Engineer: The target is a bacterial nucleotidyl transferase of the AbiEii/AbiGii toxin family: MATVKLEAVLIGNAAAALQGAPVTTVDFDFLFRKTPRNMVKLKALAKTLRAMVLRPYYPASDLYRLVREDDGLQVDFMGTIHGVRSFAGLRDRSSTVDVGGATVRVASLIDVVRSKRAARRPRDLAVLDLLEKSLAKASRSKN

The starting minibinder is: MKKKKRSMKAKVEGGLKLMKKRNPKAYDAFMDAVKKDKVNIFNEKDLQKFAKKNPDLAREFQKYLIGYRVMLLFGSDDDKKKLLKKQ

Computed backbone of the complex, before any changes:
């Protein structure tokens, strides 16, 4: 049985770093379009990976956390994020980045900033000033 | 307590393994900068300080932190076999 690839966009501080912000993180977070078909794909992916699917913030959020203890794999899939109206819009502003022999779609820095500003989590606020400075610098350099 | 540190260690080591394999010049430059500044790469504060001082090396390192796990998730069967072999 062929596994249909789940479309997802890398978000968060990892996306910001890949877009050039002077940050780094081991976090590994994706946004996906939450549809019944994509939920089937996510569950199939977890089964293939021998990963448990956790819902750490149920029912308050659409976060699905895949974890595997063998090698410490942890990846979060978000069905929604604050500050971004649609998956399609975020995807259209995203870029494809080579990550050591594979490719990944990476959210734009402006969408990462929008999401962190809207979410207002302490961790997000702590880095937001740095990201906003990086965003302002990138805009000026295009002139 | 120790669980968070072991998880970070695995992620960092996976990224370093891929970086060394795919871009040995960048790996060498990264490790030299880490040694020079005595950075604990398994400590989040140290890594963030490193990223501010060495943004290009940190961005290169970030590629392999993500690339390792992207290959575990989405890589071809051949690529996954090569990455899962502990050499």
């Amino acid at each position: 049985m062929a596994t249909v690839k789940l479309e997802a966009v890398l978000i968060g501080n990892a996306a910001a770093a890949l877009q050039g912000a002077p940050v780094t993180t081991v976090d590994f977070d994706f946004l996906f379009r939450k549809t019944p078909r994509n939920m089937v794909k996510l569950k199939a992916l977890a089964k293939t990976l021998r990963a448990m699917v956790l819902r750490p913030y149920y029912p308050a959020s659409d976060l699905y956390r895949l974890v595997r203890e063998d090698d410490g794999l942890q990846v979060d899939f978000m069905g929604t994020i604050h500050g971004v109206r649609s998956f399609a819009g975020l995807r259209d502003r995203s870029s494809t980045v080579d990550v050591g022999g594979a490719t990944v779609r990476v959210a734009s820095l402006i969408d990462v900033v929008r999401s962190k500003r809207a979410a207002r989590r302490p961790r997000d606020l702590a880095v937001l000033d740095l990201l906003e400075k990086s965003l302002a610098k990138a805009s000026r350099s295009k002139n | 307590m120790k669980k968070k540190k072991r998880s970070m260690k695995a992620k960092v080591e996976g990224g370093l393994k891929l970086m060394k394999k795919r871009n040995p010049k960048a790996y060498d430059a990264f490790m030299d900068a880490v040694k020079k500044d005595k950075v604990n790469i398994f400590n989040e504060k140290d890594l963030q300080k490193f990223a501010k001082k060495n943004p290009d090396l940190a961005r290169e390192f970030q590629k392999y932190l993500i690339g390792y796990r992207v290959m575990l998730l989405f890589g071809s069967d051949d690529d996954k076999k090569k990455l899962l072999k502990k050499q």

Where does it sit?

Analyst: Its fourth helix lies along a largely hydrophobic target surface that includes Leu18, Phe28, Val75 and Val99. Its first and third helices meet the target loop from Pro22 to Asp27. All structures and binding outcomes here are predictions, with no affinity measurements behind them.

Engineer: What about Gln48→Val, Ile66→Glu and Leu72→Val in the binder? Gln48 hydrogen-bonds to the target loop, Ile66 rests on target Leu10, Ala14, Phe28 and Val99, and Leu72 only grazes the target.

Analyst: The variant scores far below the start, which remains our reference, and has no reliable placement. Burying glutamate among nonpolar residues is a likely cost, though losing Gln48's hydrogen bonds may also matter.

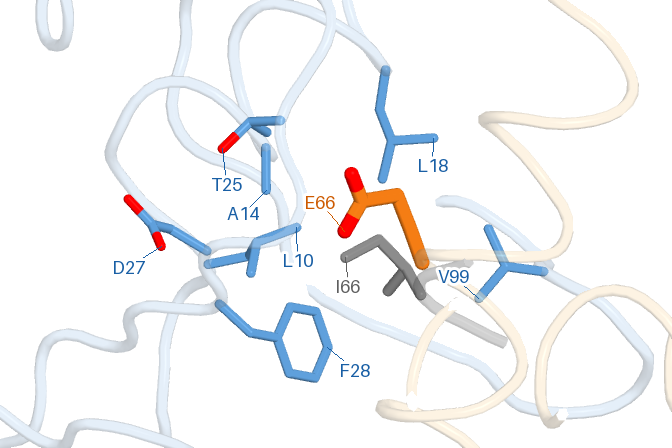
Ile66→Glu near target Leu10, Ala14, Phe28 and Val99, with the old side chain gray, the new one orange and target residues blue. Dashes in these pictures mark polar contacts in a single prediction; a bond that most other predictions lack is treated as absent in the text.

Engineer: And Arg59→Glu with Arg69→Lys? The arginines hydrogen-bond to the backbone of target Leu18 and Val26, respectively, and lean on Leu18 and Phe28.

Analyst: Predicted binding is reduced, so neither is kept. Glu59 only brushes target Ala17, while Lys69 lies against target Phe28 and Leu73. Both backbone bonds disappear, as do those of binder Gln48, which plausibly explains the decline.

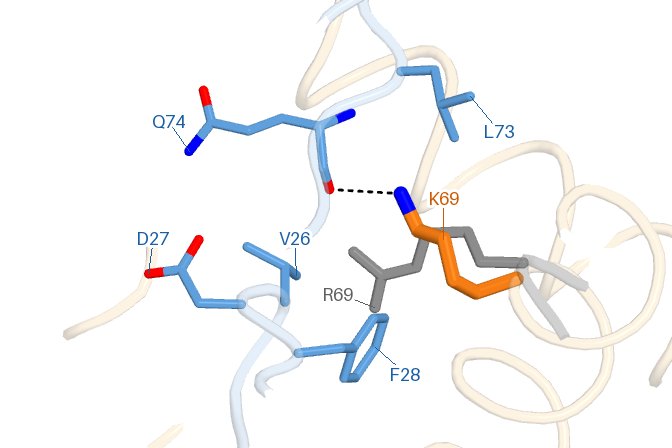
Arg69→Lys beside target Val26, Phe28 and Leu73.

Engineer: Take Leu18→Phe, Gln62→Met and Lys80→Arg. Binder Leu18 skims target Val99 and Gly100, Gln62 hydrogen-bonds to target Thr24 and Thr25, and Lys80 has no lasting contact.

Analyst: This set is predicted to boost binding and becomes the reference. Phe18 settles on target Gly100, Met62 fits against Ala17, Thr24 and Thr25, and Arg80 hardly reaches the target. Nonpolar packing may outweigh the lost hydrogen bonds, but no change is isolated.

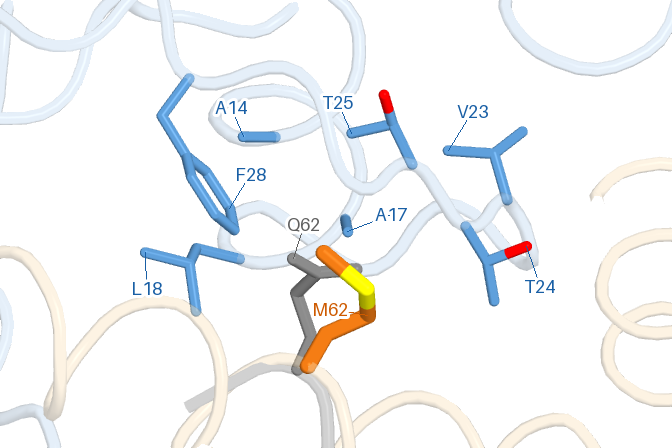
Gln62→Met among target Ala17, Thr24 and Thr25.

Engineer: What happens with Ala10→Leu and Arg59→Phe? Ala10 just reaches target Asp71, and Arg59 bonds to the backbone of target Leu18.

Analyst: Predicted affinity is higher, and both carry forward. Binder Leu10 meets target Asp71 and Gly72, and Phe59 covers target Leu18. Each adds nonpolar contact, so either could be responsible.

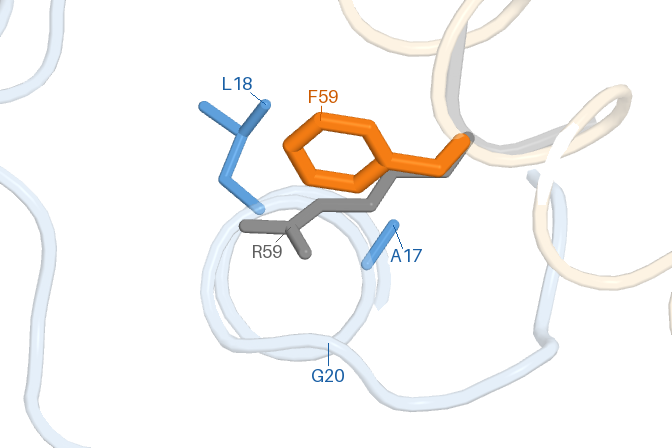
Arg59→Phe beside target Ala17, Leu18 and Gly20.

Engineer: How do Lys52→Leu and Ile66→Thr fare? Lys52 is at the fringe of target Pro22 and Leu130, and Ile66 contacts target Leu10, Ala14, Leu18 and Phe28.

Analyst: The pair is computed to be favorable and joins the reference. Leu52 packs against Pro22 and Leu130, and Thr66 against target Leu18 and Val99. Binder Lys63 also gains a salt bridge to target Asp98. Threonine is small and uncharged, so it may simply be tolerated while the gain arises elsewhere.

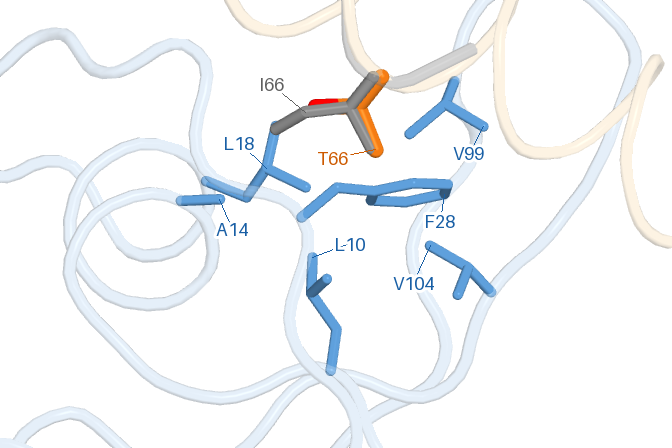
Ile66→Thr near target Leu18, Phe28 and Val99.

Engineer: Consider Phe59→Asp and Leu73→Glu. Phe59 covers target Leu18, and binder Leu73 sits among target Phe28, Phe30, Leu45 and Val75.

Analyst: Predicted binding is sharply reduced, with no dependable pose, and the reference stands. Both changes put a carboxylate against hydrophobic surface, where it would probably shed water without finding a partner.

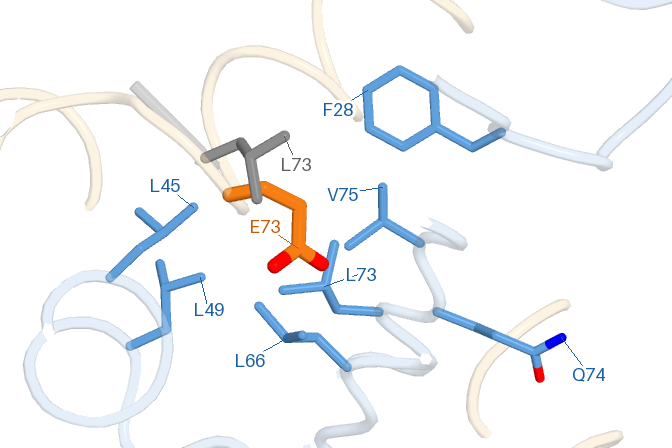
Leu73→Glu, laid onto the reference pose, near target Phe28, Leu45 and Val75.

Engineer: What of Ala51→Phe, Leu72→Ile and Leu73→Met? Ala51 touches target Val23, Leu72 is peripheral, and Leu73 fills that hydrophobic pocket.

Analyst: They score far below the reference and are dropped. Phe51 shifts to target Thr24, Ile72 stays marginal, and Met73 contacts Phe30, Val75 and Phe77 but leaves Phe28 and Leu45. Binder Arg69 loses its backbone bonds to the target loop. The added bulk or altered pocket fit may displace the helix.

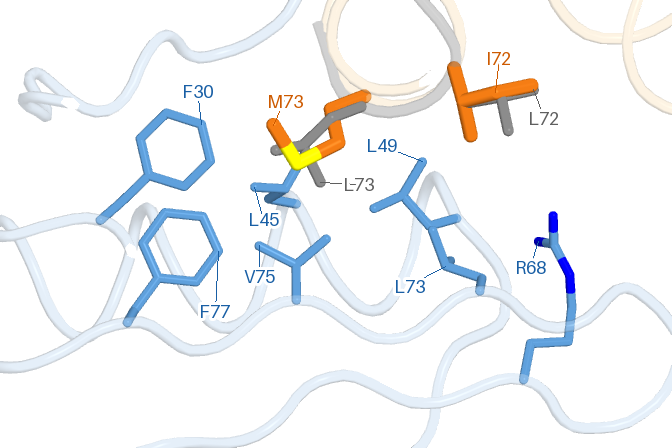
Leu73→Met and Leu72→Ile near target Phe30, Leu49, Val75 and Phe77.

Engineer: Suppose we make Arg22→Ile, Tyr64→Val and Leu73→Asn. Arg22 hydrogen-bonds to the backbone of target Gly100, Tyr64 lies on that glycine, and Leu73 occupies the pocket.

Analyst: Predicted affinity is much lower, so these are discarded. Ile22 and Val64 lose steady contact, and Asn73 scarcely reaches target Leu45. Loosening two parts of the interface at once probably accounts for it.

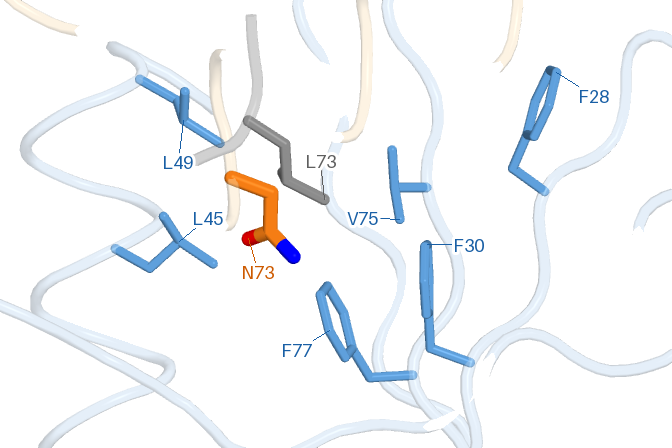
Leu73→Asn near target Phe28, Phe30, Leu45 and Val75.

Engineer: And Thr66→Tyr with Leu73→Ala? Thr66 touches target Leu18 and Val99, while Leu73 is in the pocket.

Analyst: This is computed to be strongly unfavorable, and the reference holds. Tyr66 contacts target Ala14, Leu18 and Phe28 and bonds to the Thr25 backbone, but Ala73 only skims the pocket. Tyrosine's contacts apparently cannot offset the vacancy, or its bulk carries its own cost.

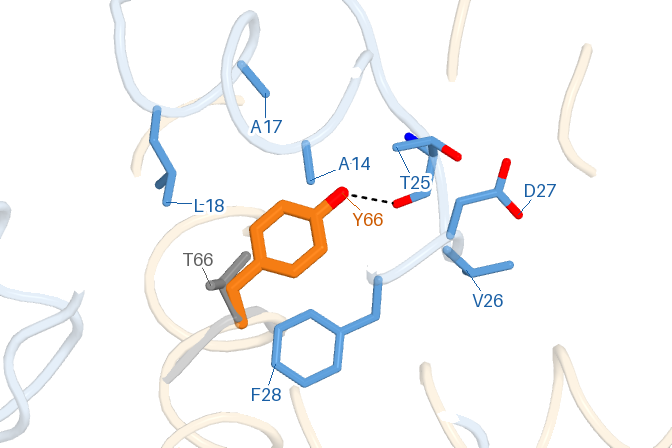
Thr66→Tyr among target Ala14, Leu18, Thr25 and Phe28.

Engineer: How about Val12→Tyr and Leu73→Pro? Val12 grazes target Val26, and Leu73 again starts in the pocket.

Analyst: These are predicted to diminish binding and are not retained. Tyr12 packs against Val26, but Pro73 trades the pocket for the target's own Leu73. Proline also lacks a backbone NH and may disturb the helix.

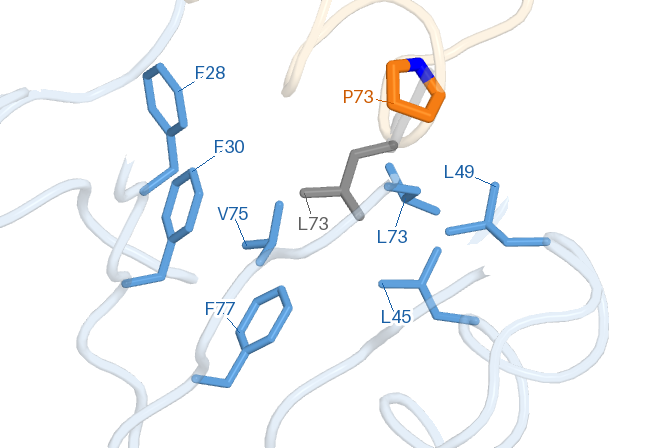
Leu73→Pro near target Phe28, Leu73 and Val75.

Engineer: Now Phe18→Leu, Lys63→Ser and Leu73→Phe. Phe18 rests on target Gly100, Lys63 pairs with target Asp98, and Leu73 holds the pocket.

Analyst: The variant scores below the reference, which stays. Phe73 contacts target Phe28, Leu49 and Val75, among others, but not Phe30 or Leu45. Binder Leu18 and Ser63 make only glancing contact. The lost salt bridge or the different pocket fit could be to blame.

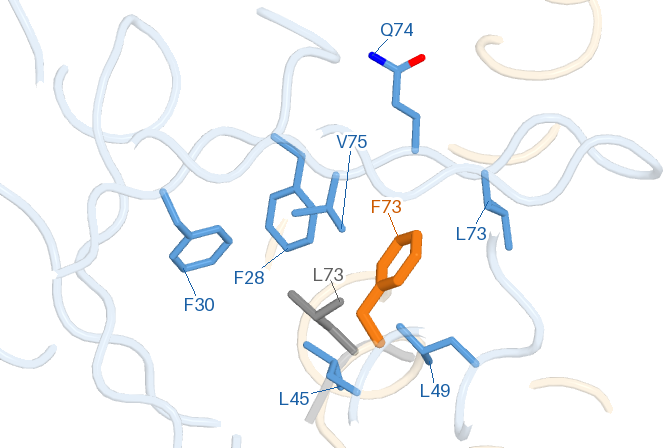
Leu73→Phe among target Phe28, Leu49, Gln74 and Val75.

Engineer: Take Lys3→Met, Arg69→Val, Met71→Gly and Leu84→Glu. Lys3 pairs with target Glu69, and Arg69 bonds to the backbone of target Val26 and Asp27 while leaning on Phe28. Met71 touches target Ala102, and Leu84 target Asp71.

Analyst: Predicted binding is improved, and all four enter the reference. Met3 meets target Val67 and Gly72, Val69 keeps the Phe28 contact, Gly71 has no steady partner, and Glu84 forms a salt bridge with target Arg68. Binder Arg6 gains backbone bonds to target Glu69 and Asp70. These peripheral gains may compensate for what Arg69 and Met71 supplied.

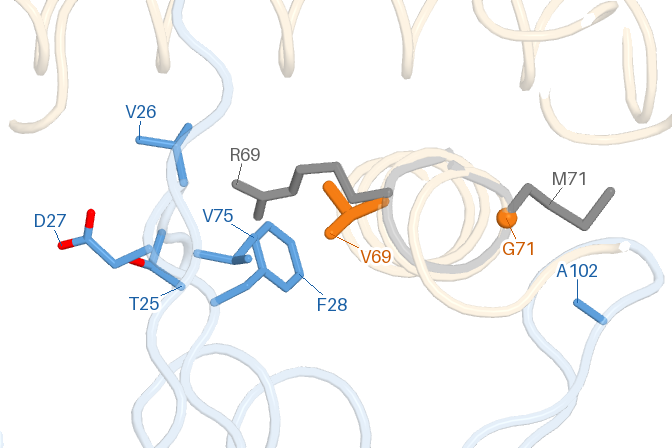
Arg69→Val and Met71→Gly near target Val26, Asp27, Phe28 and Ala102.

Engineer: What do Lys11→Phe and Lys63→His do? Lys11 bonds to the backbone of target Val26 and Gln74, and Lys63 pairs with target Asp98.

Analyst: Predicted binding is essentially unchanged, so the reference keeps both lysines. Phe11 lies against target Val26, Phe28, Leu73 and Val75, and His63 bonds to the Gly100 backbone. The new contacts seem to balance the lost ones.

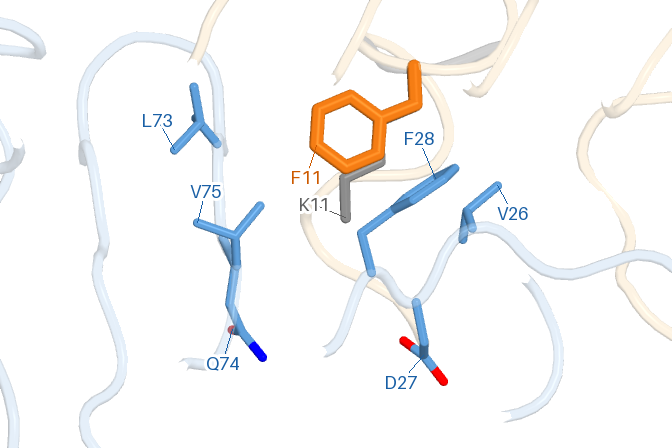
Lys11→Phe among target Val26, Phe28, Leu73 and Val75.

Engineer: And Phe59→Arg with Val69→Glu? The old residues cover target Leu18 and Phe28, respectively.

Analyst: Predicted affinity is far lower, no convincing pose emerges, and both are rejected. Earlier references accommodate Arg59, so suspicion falls more on Glu69, which would put an acid against Phe28 and near target Asp27.

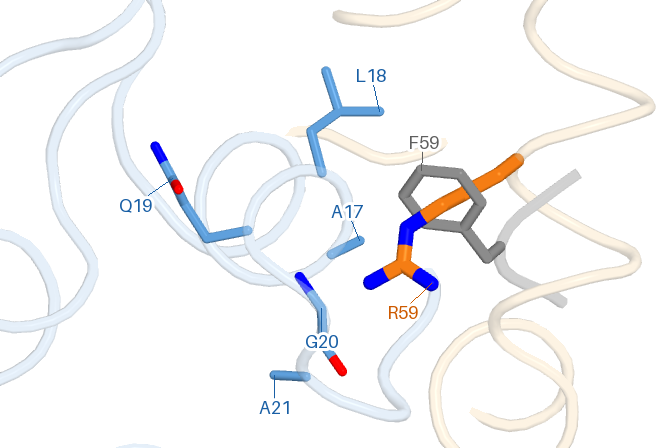
Phe59→Arg, laid onto the reference pose, near target Ala17, Leu18 and Gly20.

Engineer: Consider Ala51→Gly and Leu72→Phe. Ala51 touches target Val23, and Leu72 now contacts target Leu73.

Analyst: The pair is computed to be unfavorable and is left out. Gly51 loses Val23, Phe72 turns to target Arg68, and binder Met3 loses its packing. Glycine may also weaken the third helix.

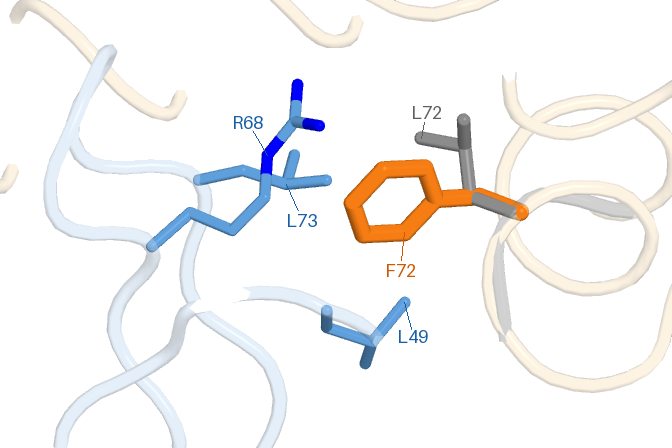
Leu72→Phe near target Leu49, Arg68 and Leu73.

Engineer: What about Phe61→Trp and Tyr64→Ser? Phe61 brushes target Thr24, and Tyr64 lies on target Gly100.

Analyst: The variant scores about level with the reference and is not adopted. Trp61 remains marginal and Ser64 loses contact, suggesting that Tyr64's packing is dispensable.

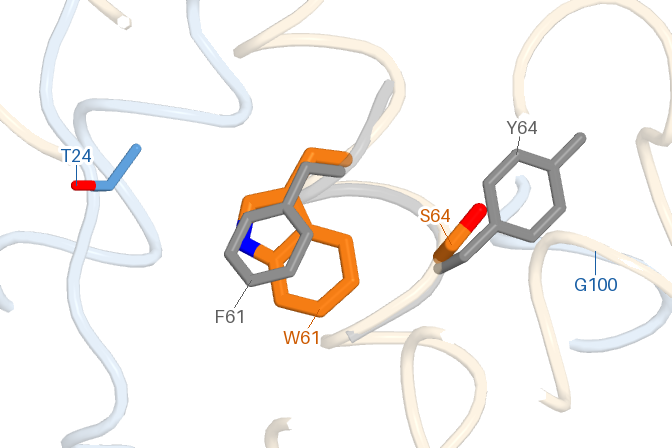
Phe61→Trp and Tyr64→Ser near target Thr24 and Gly100.

Engineer: And Phe18→Thr with Leu47→Thr? Phe18 sits on target Gly100, and Leu47 grazes target Thr24.

Analyst: Predicted affinity is about the same, and the reference stays. Thr18 has no lasting contact, while Thr47 hydrogen-bonds to Thr24. Either the effects cancel or Phe18 contributes little.

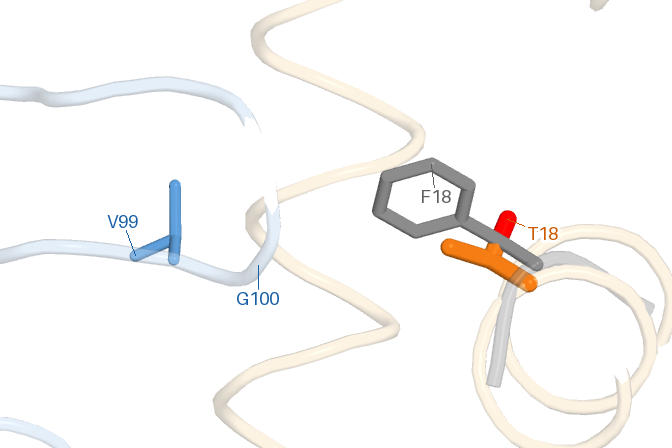
Phe18→Thr near target Val99 and Gly100.

Engineer: Which design is best overall?

Analyst: The reference carrying Leu18→Phe, Gln62→Met, Lys80→Arg, Ala10→Leu, Arg59→Phe, Lys52→Leu, Ile66→Thr, Lys3→Met, Arg69→Val, Met71→Gly and Leu84→Glu. It scores far above the start, with a confidently predicted interface: MKMKKRSMKLKVEGGLKFMKKRNPKAYDAFMDAVKKDKVNIFNEKDLQKFALKNPDLAFEFMKYLTGYVVGLLFGSDDDRKKLEKKQ

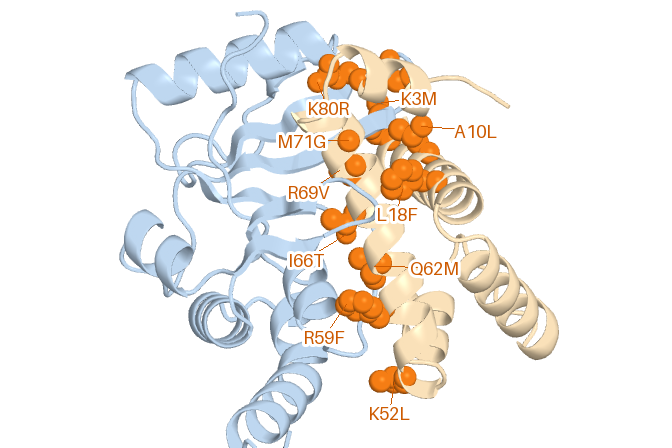
The final complex, target pale blue and binder pale orange, with side chains that differ from the start as orange spheres.

Engineer: What does this target want from a binder?

Analyst: The predictions favor a largely nonpolar face on the fourth helix: Phe59 over target Leu18, Met62 by Ala17 and Thr24, a compact uncharged residue at 66, Val69 on Phe28, and Leu73 against Phe30 and Val75. Every variant replacing binder Leu73 scores lower, though each carries other changes too.

Around that core, they favor nonpolar side chains at binder positions 3, 10 and 52, a small alanine at 51, and Gln48 bonding to the target loop. Salt bridges from Lys63 to target Asp98 and from Glu84 to target Arg68 suit the rim, while binder positions 18, 61, 64 and 71 look more forgiving. Above all, the predictions argue against acidic residues at binder positions 59, 66, 69 and 73, and against leaving the pocket at 73 underfilled.